The target was Prp, a ribosomal processing cysteine protease from Mollicutes. Its binding site spanned one face of a helix, the neighbouring strands and the adjoining loops, and the binder was an antibody Fv.

Target sequence: MIKIVIKYNDKNIEQFNISGHANAGPYGQDLVCAAITGIVSGALNALDINYRDKVRLEVLDNEVIIQALDLNDKHLQTMLNMLKIQIHTITTQYPKNTQFKEVS

Starting design: VH: QVQLVQSGAEVKKPGASVKVSCKAFGYTFTDAYMHWVRQAPGQGLEWVGWIYPGNGDTNYAQKFQGRVTMTRDTSISTAYMELSRLRSDDTAVYYCARQMKYNRRFDIWGQGTMVTVSS VL: DIQMTQSPSSVSASVGDRVTIACRASESVYINLNWYQQRPGKAPQLLIYAASFLHSGVPSRFSGSGSGTDFTLTINSLQPEDFATYYCQQSNSDSWTFGGGTKLEIK

Predicted starting complex, target first:
């Protein structure tokens, strides 16, 4: 199961936590894992290139963390909202394989 | 196990060059940055620069620009730092340190290489 | 370059004491601040990253705090093996700079 937690500070996205492993066959969880991994990997690169000083990025064994350090940068928030929508597009299609949670 | 093993101590005269090596074990060499940090006797840590072995990109501290060259040989998982036009104040222990991509920290350090510059 | 100022430059303390070391950046580094321990004759080792997260295997008596420009390393219940020099380091910019270090001497 792939778990996504998005933390807000007021109306702004403060942090993503993306975790979990695909232990199923190539169809089902593997396809969902590939889709989420592709979205998240692209976001990591875009944020590292364009917002290096304004984000904290962590790639750990079982978790990716994306944290906004400047919550008031409107362009960064636009990129983070795009990431949320891309992830949510996948999670709404595959509710058995994913958990999508927004917290304050 | 993940480790960084550096070349042995060097003694050089002023005006010479030195090339220090750092061999990586236990991880994919091209997936991480390799930084170089030096420490003069009794002094603090000073960042020299980094190389990204995956593509050979480098970034040097302004103080060393024009005197330092960082290279790598991916076939033997080894990074190199060459410092030219040596002065006595270049006498220091030179460390290599690993930064996994995106993780903004040095999680593994080499043992250090003493470079002594004396007339 | 972002200048990092550590204080004190040295401190002497007894086993069991609480020690606090300060680090100040010349401009905001957000939470991109690391702490390293260097024992005599050894390479530095990572203690804390992103201001407050303990590196794997670091004892819980170590803690870090702060954001922006002002950061603190705290050692609770000092042990004999904590005799070392401690360095802060900003990793916010491309030019990764260290503080001047704090030498901790155990009485």

Nothing was measured in the laboratory; all structures and effects on binding were computed. Residues are numbered sequentially along each chain, not by an antibody scheme. Binder residues are marked heavy or light, and unmarked residues belong to the target.

The first design carried heavy R104→P in CDR-H3, where the arginine lay against target R52 and hydrogen-bonded to its backbone. This variant was predicted to bind far less tightly than the start, which remained the working design. It could not be placed reliably on the target. Proline has neither the reach nor the hydrogen-bond donors of arginine, and its ring restricts the backbone, so it may have both removed the contact and distorted the loop.

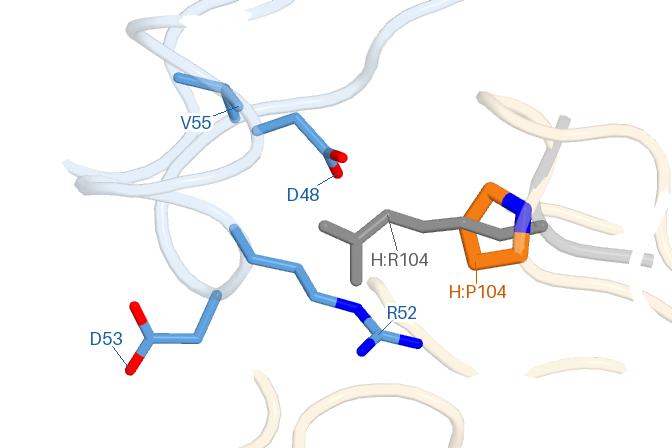
Heavy R104→P near target D48, R52, D53 and V55, with the old side chain in gray, the new one in orange and target residues in blue. Throughout, dashed lines are the polar contacts of just the one model drawn; only those that persist from model to model count as bonds in the text.

Heavy Y102→I altered the CDR-H3 tyrosine that rested across L44 and D48 of the target helix and L57 and V59 of the strand. With isoleucine, the modelled grip was far worse, and the mutation was set aside. No dependable binding geometry emerged. A compact, branched side chain probably could not cover the surface between helix and strand as the broad ring had.

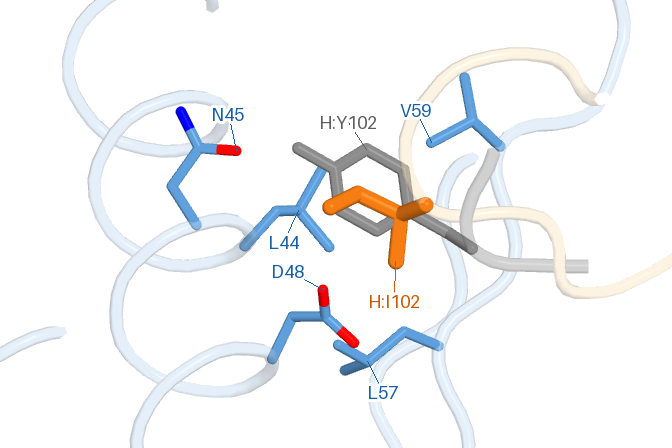
Heavy Y102→I beside target L44, N45, D48, L57 and V59.

The next design combined heavy R105→V + light Y30→T + light F53→N. The CDR-H3 arginine formed a salt bridge with E58, the CDR-L1 tyrosine touched L69, and the CDR-L2 phenylalanine leaned on R56. The combination was dropped, its predicted binding far weaker. Its position on the target was uncertain. Losing a charge pair and shortening the aromatic residues plausibly removed too much contact, but no single mutation could be blamed.

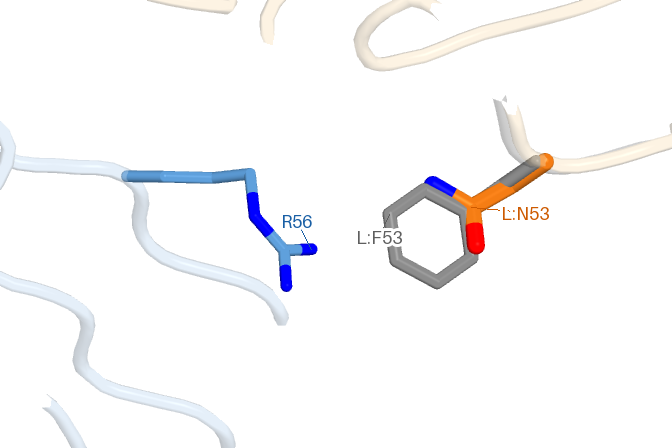
Light F53→N near target R56, with the variant laid onto the earlier design's pose.

Heavy K101→I changed a CDR-H3 lysine that had no persistent contact with the target. The computed effect was strongly unfavorable, and the lysine stayed. The variant gave no reliable complex, and direct contacts did not explain the loss. The lysine may have supported the loop shape that presented its neighbour, heavy Y102.

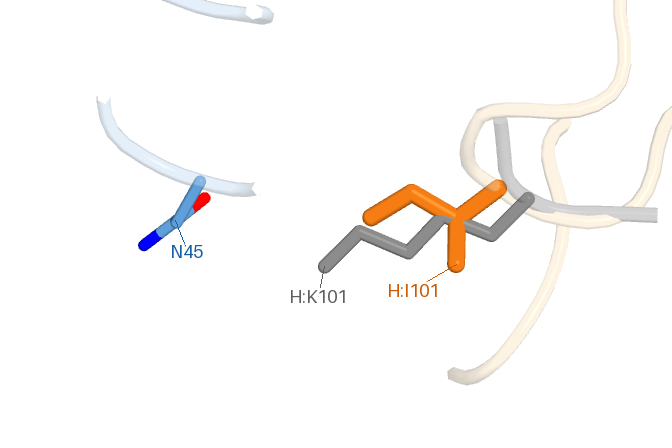
Heavy K101→I with target N45.

Heavy R104→Q put a neutral amide in place of the arginine that met R52 and its backbone. The prediction amounted to a large loss for binding, and the working design was unchanged. The variant's placement was unresolved. Glutamine can donate hydrogen bonds, so polarity alone seemed insufficient; the length or charged guanidinium group of arginine probably mattered.

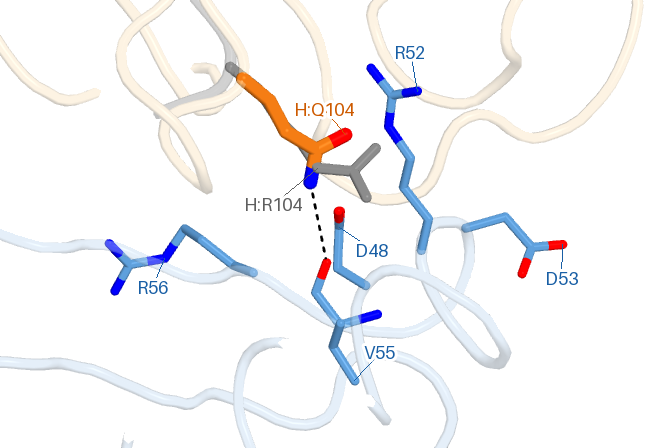
Heavy R104→Q among target D48, R52, D53, V55 and R56.

In heavy N103→I, the residue replaced was a CDR-H3 asparagine hydrogen-bonded to the backbone of V59. The variant was expected to bind much less tightly than the working design and was not retained. No trustworthy arrangement was obtained. An exposed strand backbone needs polar partners, and the hydrocarbon side chain of isoleucine would presumably have covered it without satisfying it.

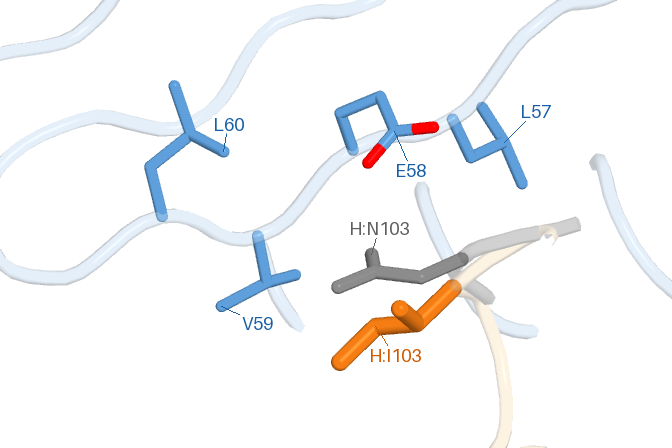
Heavy N103→I alongside target L57, E58, V59 and L60.

Heavy N103→F exchanged the same asparagine, the partner of the V59 backbone, for an aromatic residue. With phenylalanine, the predicted hold on the target was far poorer, so asparagine remained. New contacts could not be assigned with confidence. The ring offered no equivalent hydrogen bond and may also have been too bulky so close to the strand.

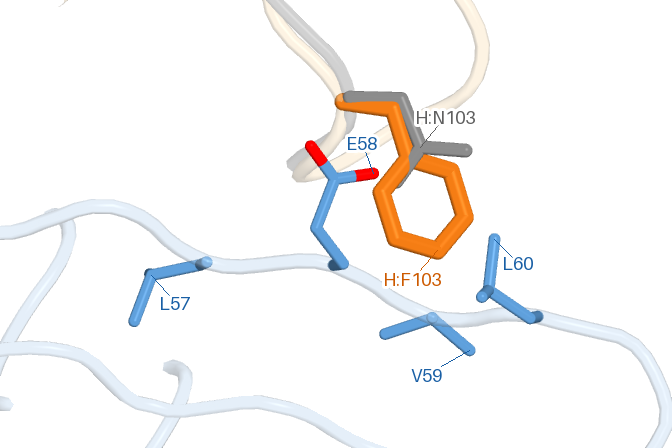
Heavy N103→F near target L57, E58, V59 and L60, superimposed on the earlier design's pose.

Heavy R104→T introduced a short hydroxyl-bearing residue where arginine had lain along R52 and bonded to its backbone. This design was discarded because its computed binding was far worse. It had no well-defined pose. Together with proline and glutamine, threonine suggested that this position depended on a long, positively charged side chain.

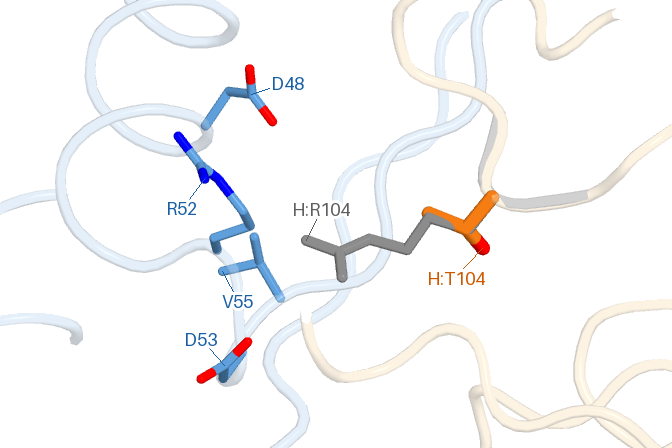
Heavy R104→T with target D48, R52, D53 and V55, laid onto the earlier design's pose.

Light N92→R lengthened a CDR-L3 residue that only grazed target D53. The predicted effect was favorable, and this variant became the working design. The arginine lay against D53 and formed a salt bridge with it. Its added reach and complementary charge probably turned a marginal contact with the acidic loop residue into a useful one.

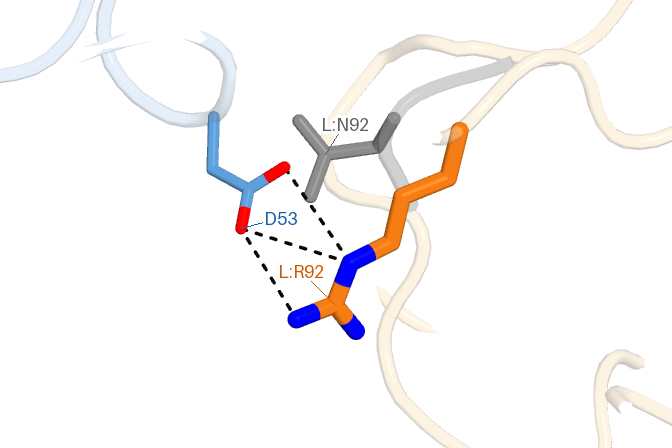
Light N92→R beside target D53.

On that background, light Y49→H changed a framework tyrosine that now made only a glancing contact with E58. The computed result was essentially neutral for binding, and tyrosine was kept. Histidine did form a hydrogen bond to E58. Such a bond competes with water, however, and its benefit may have been offset by the loss of the larger ring.

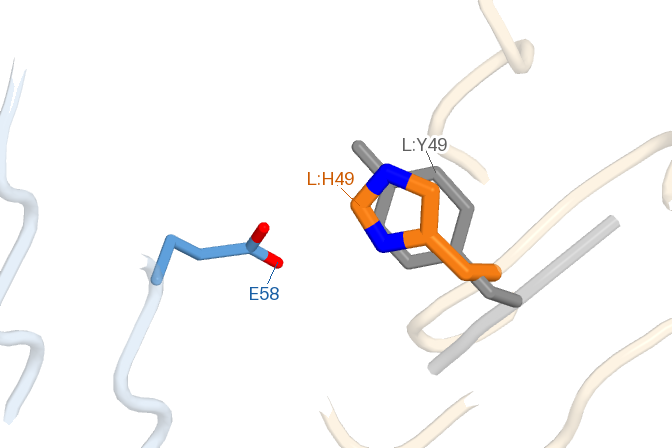
Light Y49→H beside target E58.

Heavy R105→Y replaced the arginine that was salt-bridged to E58. The variant was predicted to bind about as well as the working design and was not carried forward. The tyrosine hydrogen-bonded to E58, while heavy Y102 lost a hydrogen bond it had made to N45 in the working design. A neutral donor of sufficient length apparently served the glutamate about as well as a charged one.

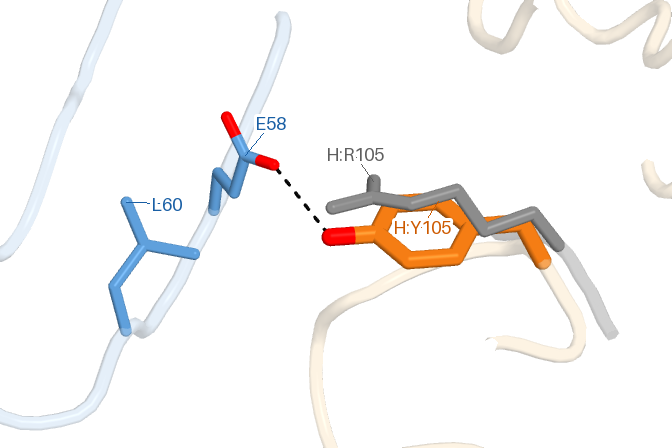
Heavy R105→Y with target E58 and L60.

Light A50→K placed a long, basic side chain in CDR-L2, where alanine had scarcely reached R56. With lysine, the modelled grip improved, and the mutation joined light N92→R in the working design. The lysine hydrogen-bonded to the backbones of R52 and V55. Further hydrogen bonds appeared from light N32 to D53 and from light Y49 to R56 and E58, although that between heavy Y102 and N45 was lost. The amino group probably reached backbone carbonyls inaccessible to alanine and helped settle the light chain against the target.

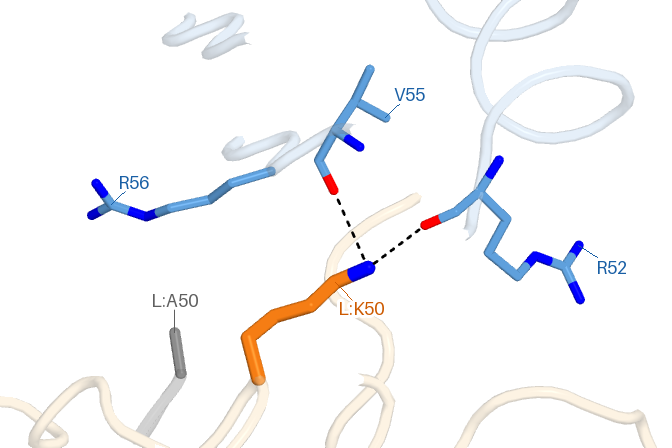
Light A50→K near target R52, V55 and R56.

Light S91→E introduced an acid at a CDR-L3 serine that just brushed R52. The design was dropped for weaker predicted binding. Glutamate likewise barely reached R52 and formed no salt bridge, and light K50 lost its bond to the V55 backbone. The carboxylate may have been partly buried without a partner, or may have diverted the lysine; an opposite charge nearby on the target was evidently not enough.

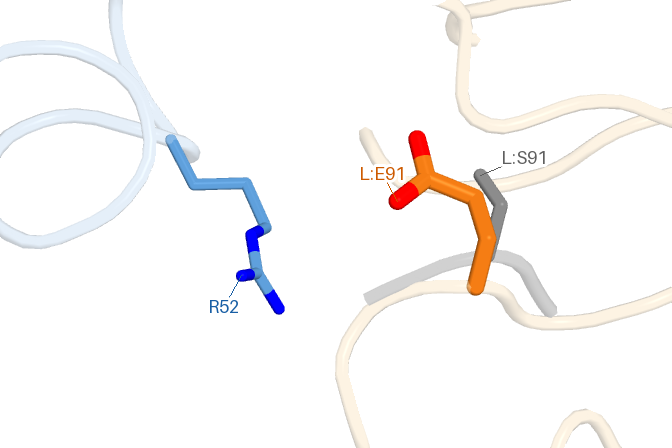
Light S91→E beside target R52.

Light N32→Q added a methylene group to the CDR-L1 asparagine that hydrogen-bonded to D53. Its computed effect was unfavorable, and the working design stood. Glutamine kept the bond to D53, touched R52 and bonded to its backbone, while light K50 came to rest against R56. These added contacts did not explain the decline, though the longer side chain may have been strained among these particular neighbours.

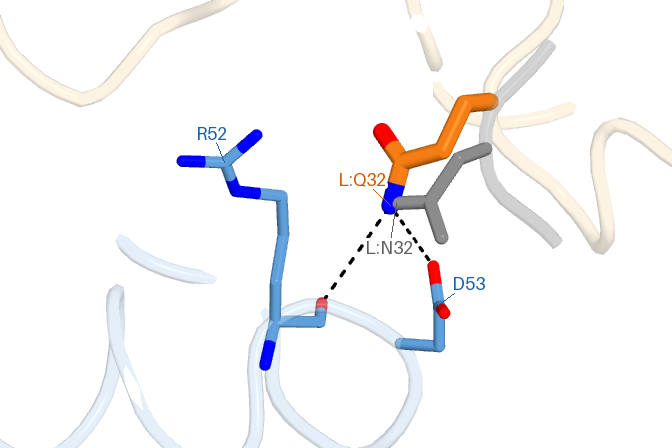
Light N32→Q with target R52 and D53.

Heavy Y102→W enlarged the ring that, in the working design, covered L44, N45, D48, L57 and V59. By prediction, the exchange made little difference to binding, and tyrosine remained. Tryptophan occupied much the same patch, adding S41 and giving up V59. The surface between helix and strand thus seemed to accept either broad aromatic face.

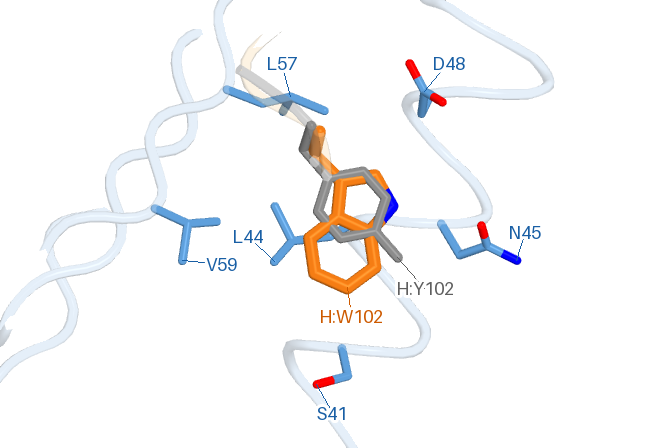
Heavy Y102→W among target S41, L44, N45, D48, L57 and V59.

Another design combined light N32→Q + light K50→A + light R92→K. Beforehand, light N32 hydrogen-bonded to D53 and light K50 to the backbones of R52 and V55. Light R92 lay against D53 in a salt bridge and made a backbone hydrogen bond with R52. The variant was expected to bind more tightly, and it became the working design, with all three mutations retained.

The binder shifted on the target. Light Q32 now rested on R56 and L69, light A50 hardly met R56, and light K92 touched D53 without a salt bridge. Light Y30 moved from D53 to L69 and D70, light D94 regained the salt bridge with R52 seen in the starting design, and light Y49 lost its hydrogen bonds to R56 and E58. The gain probably came from this reseating of the light chain and could not be assigned to one mutation. Light Q32 had been unfavorable alone, which suggested that its value depended on its neighbours.

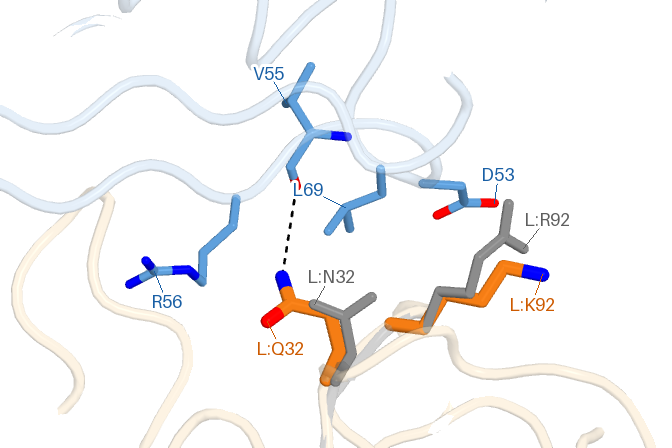
Light N32→Q + light R92→K near target D53, V55, R56 and L69, with the old binder laid onto the new pose.

Heavy Y102→L substituted an aliphatic side chain for the ring lying over L44, D48, L57 and V59. With leucine, the predicted grip was far worse, and the mutation was rejected. Leucine touched the same residues, so the identity of its partners did not account for the loss. Read alongside isoleucine and tryptophan, the result implied that this patch needed the area and flatness of a ring, beyond simple hydrophobicity.

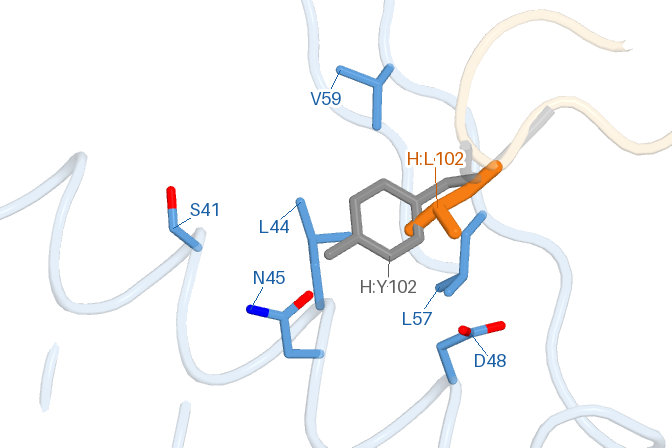
Heavy Y102→L among target S41, L44, N45, D48, L57 and V59.

Heavy N103→L + light Y30→F + light Q32→Y altered both chains. Heavy N103 had bonded to the V59 backbone, light Y30 had contacted L69 and D70, and light Q32 had lain on R56 and L69. The computed outcome was a large loss for binding, and the working design was kept. The complex could not be modelled with confidence. Removal of the asparagine was a plausible cause, given the other hydrophobic replacements there, but the light-chain mutations may also have contributed.

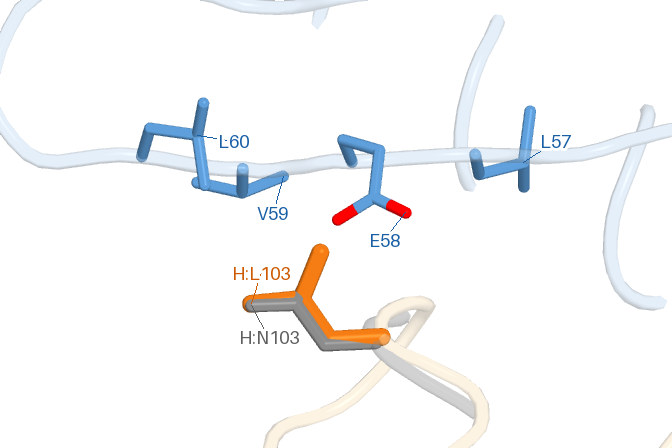
Heavy N103→L near target L57, E58, V59 and L60, superimposed on the earlier design's pose.

The best design overall therefore differed from the start by light N32→Q + light N92→K, light position 50 having returned to alanine. It was predicted to bind far better than the start, although its modelled interface was only moderately confident.

Final design: VH: QVQLVQSGAEVKKPGASVKVSCKAFGYTFTDAYMHWVRQAPGQGLEWVGWIYPGNGDTNYAQKFQGRVTMTRDTSISTAYMELSRLRSDDTAVYYCARQMKYNRRFDIWGQGTMVTVSS VL: DIQMTQSPSSVSASVGDRVTIACRASESVYIQLNWYQQRPGKAPQLLIYAASFLHSGVPSRFSGSGSGTDFTLTINSLQPEDFATYYCQQSKSDSWTFGGGTKLEIK

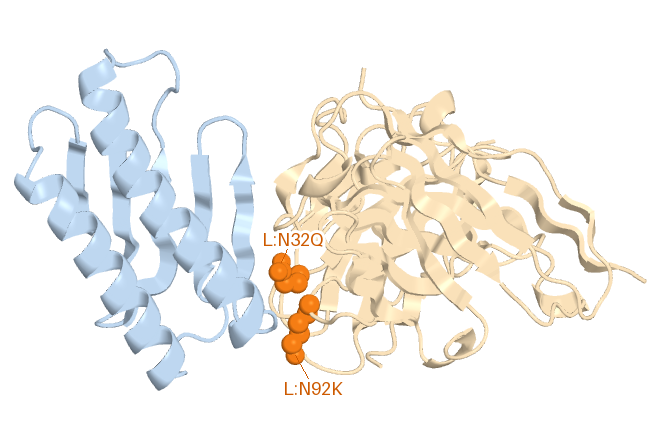
The whole final complex, with the target in pale blue, the binder in pale orange and the side chains that differ from the start as orange spheres.

Taken together, the predictions favored an interface anchored by CDR-H3. Heavy 102 needed a broad aromatic residue, tyrosine or tryptophan, over the patch around L44, D48 and L57. Heavy 103 was best served by asparagine, whose small amide met the V59 backbone, and heavy 104 by arginine, despite the like charge of R52 close beside it in the final complex. Heavy 105 accepted either arginine or tyrosine as a partner for E58, and lysine was preferred to isoleucine at heavy 101 even without a steady contact.

On the light chain, the predictions favored a long, basic residue at light 92 against D53. In the best arrangement, light D94 paired with R52, while light Y30, light I31 and light Q32 gathered around L69. Light positions 32, 50 and 92 were best chosen together, since lysine at light 50 helped in one arrangement and was absent from the better one. The changes to avoid were aliphatic residues at heavy 102, hydrophobic residues at heavy 103, shorter neutral residues at heavy 104 and glutamate at light 91.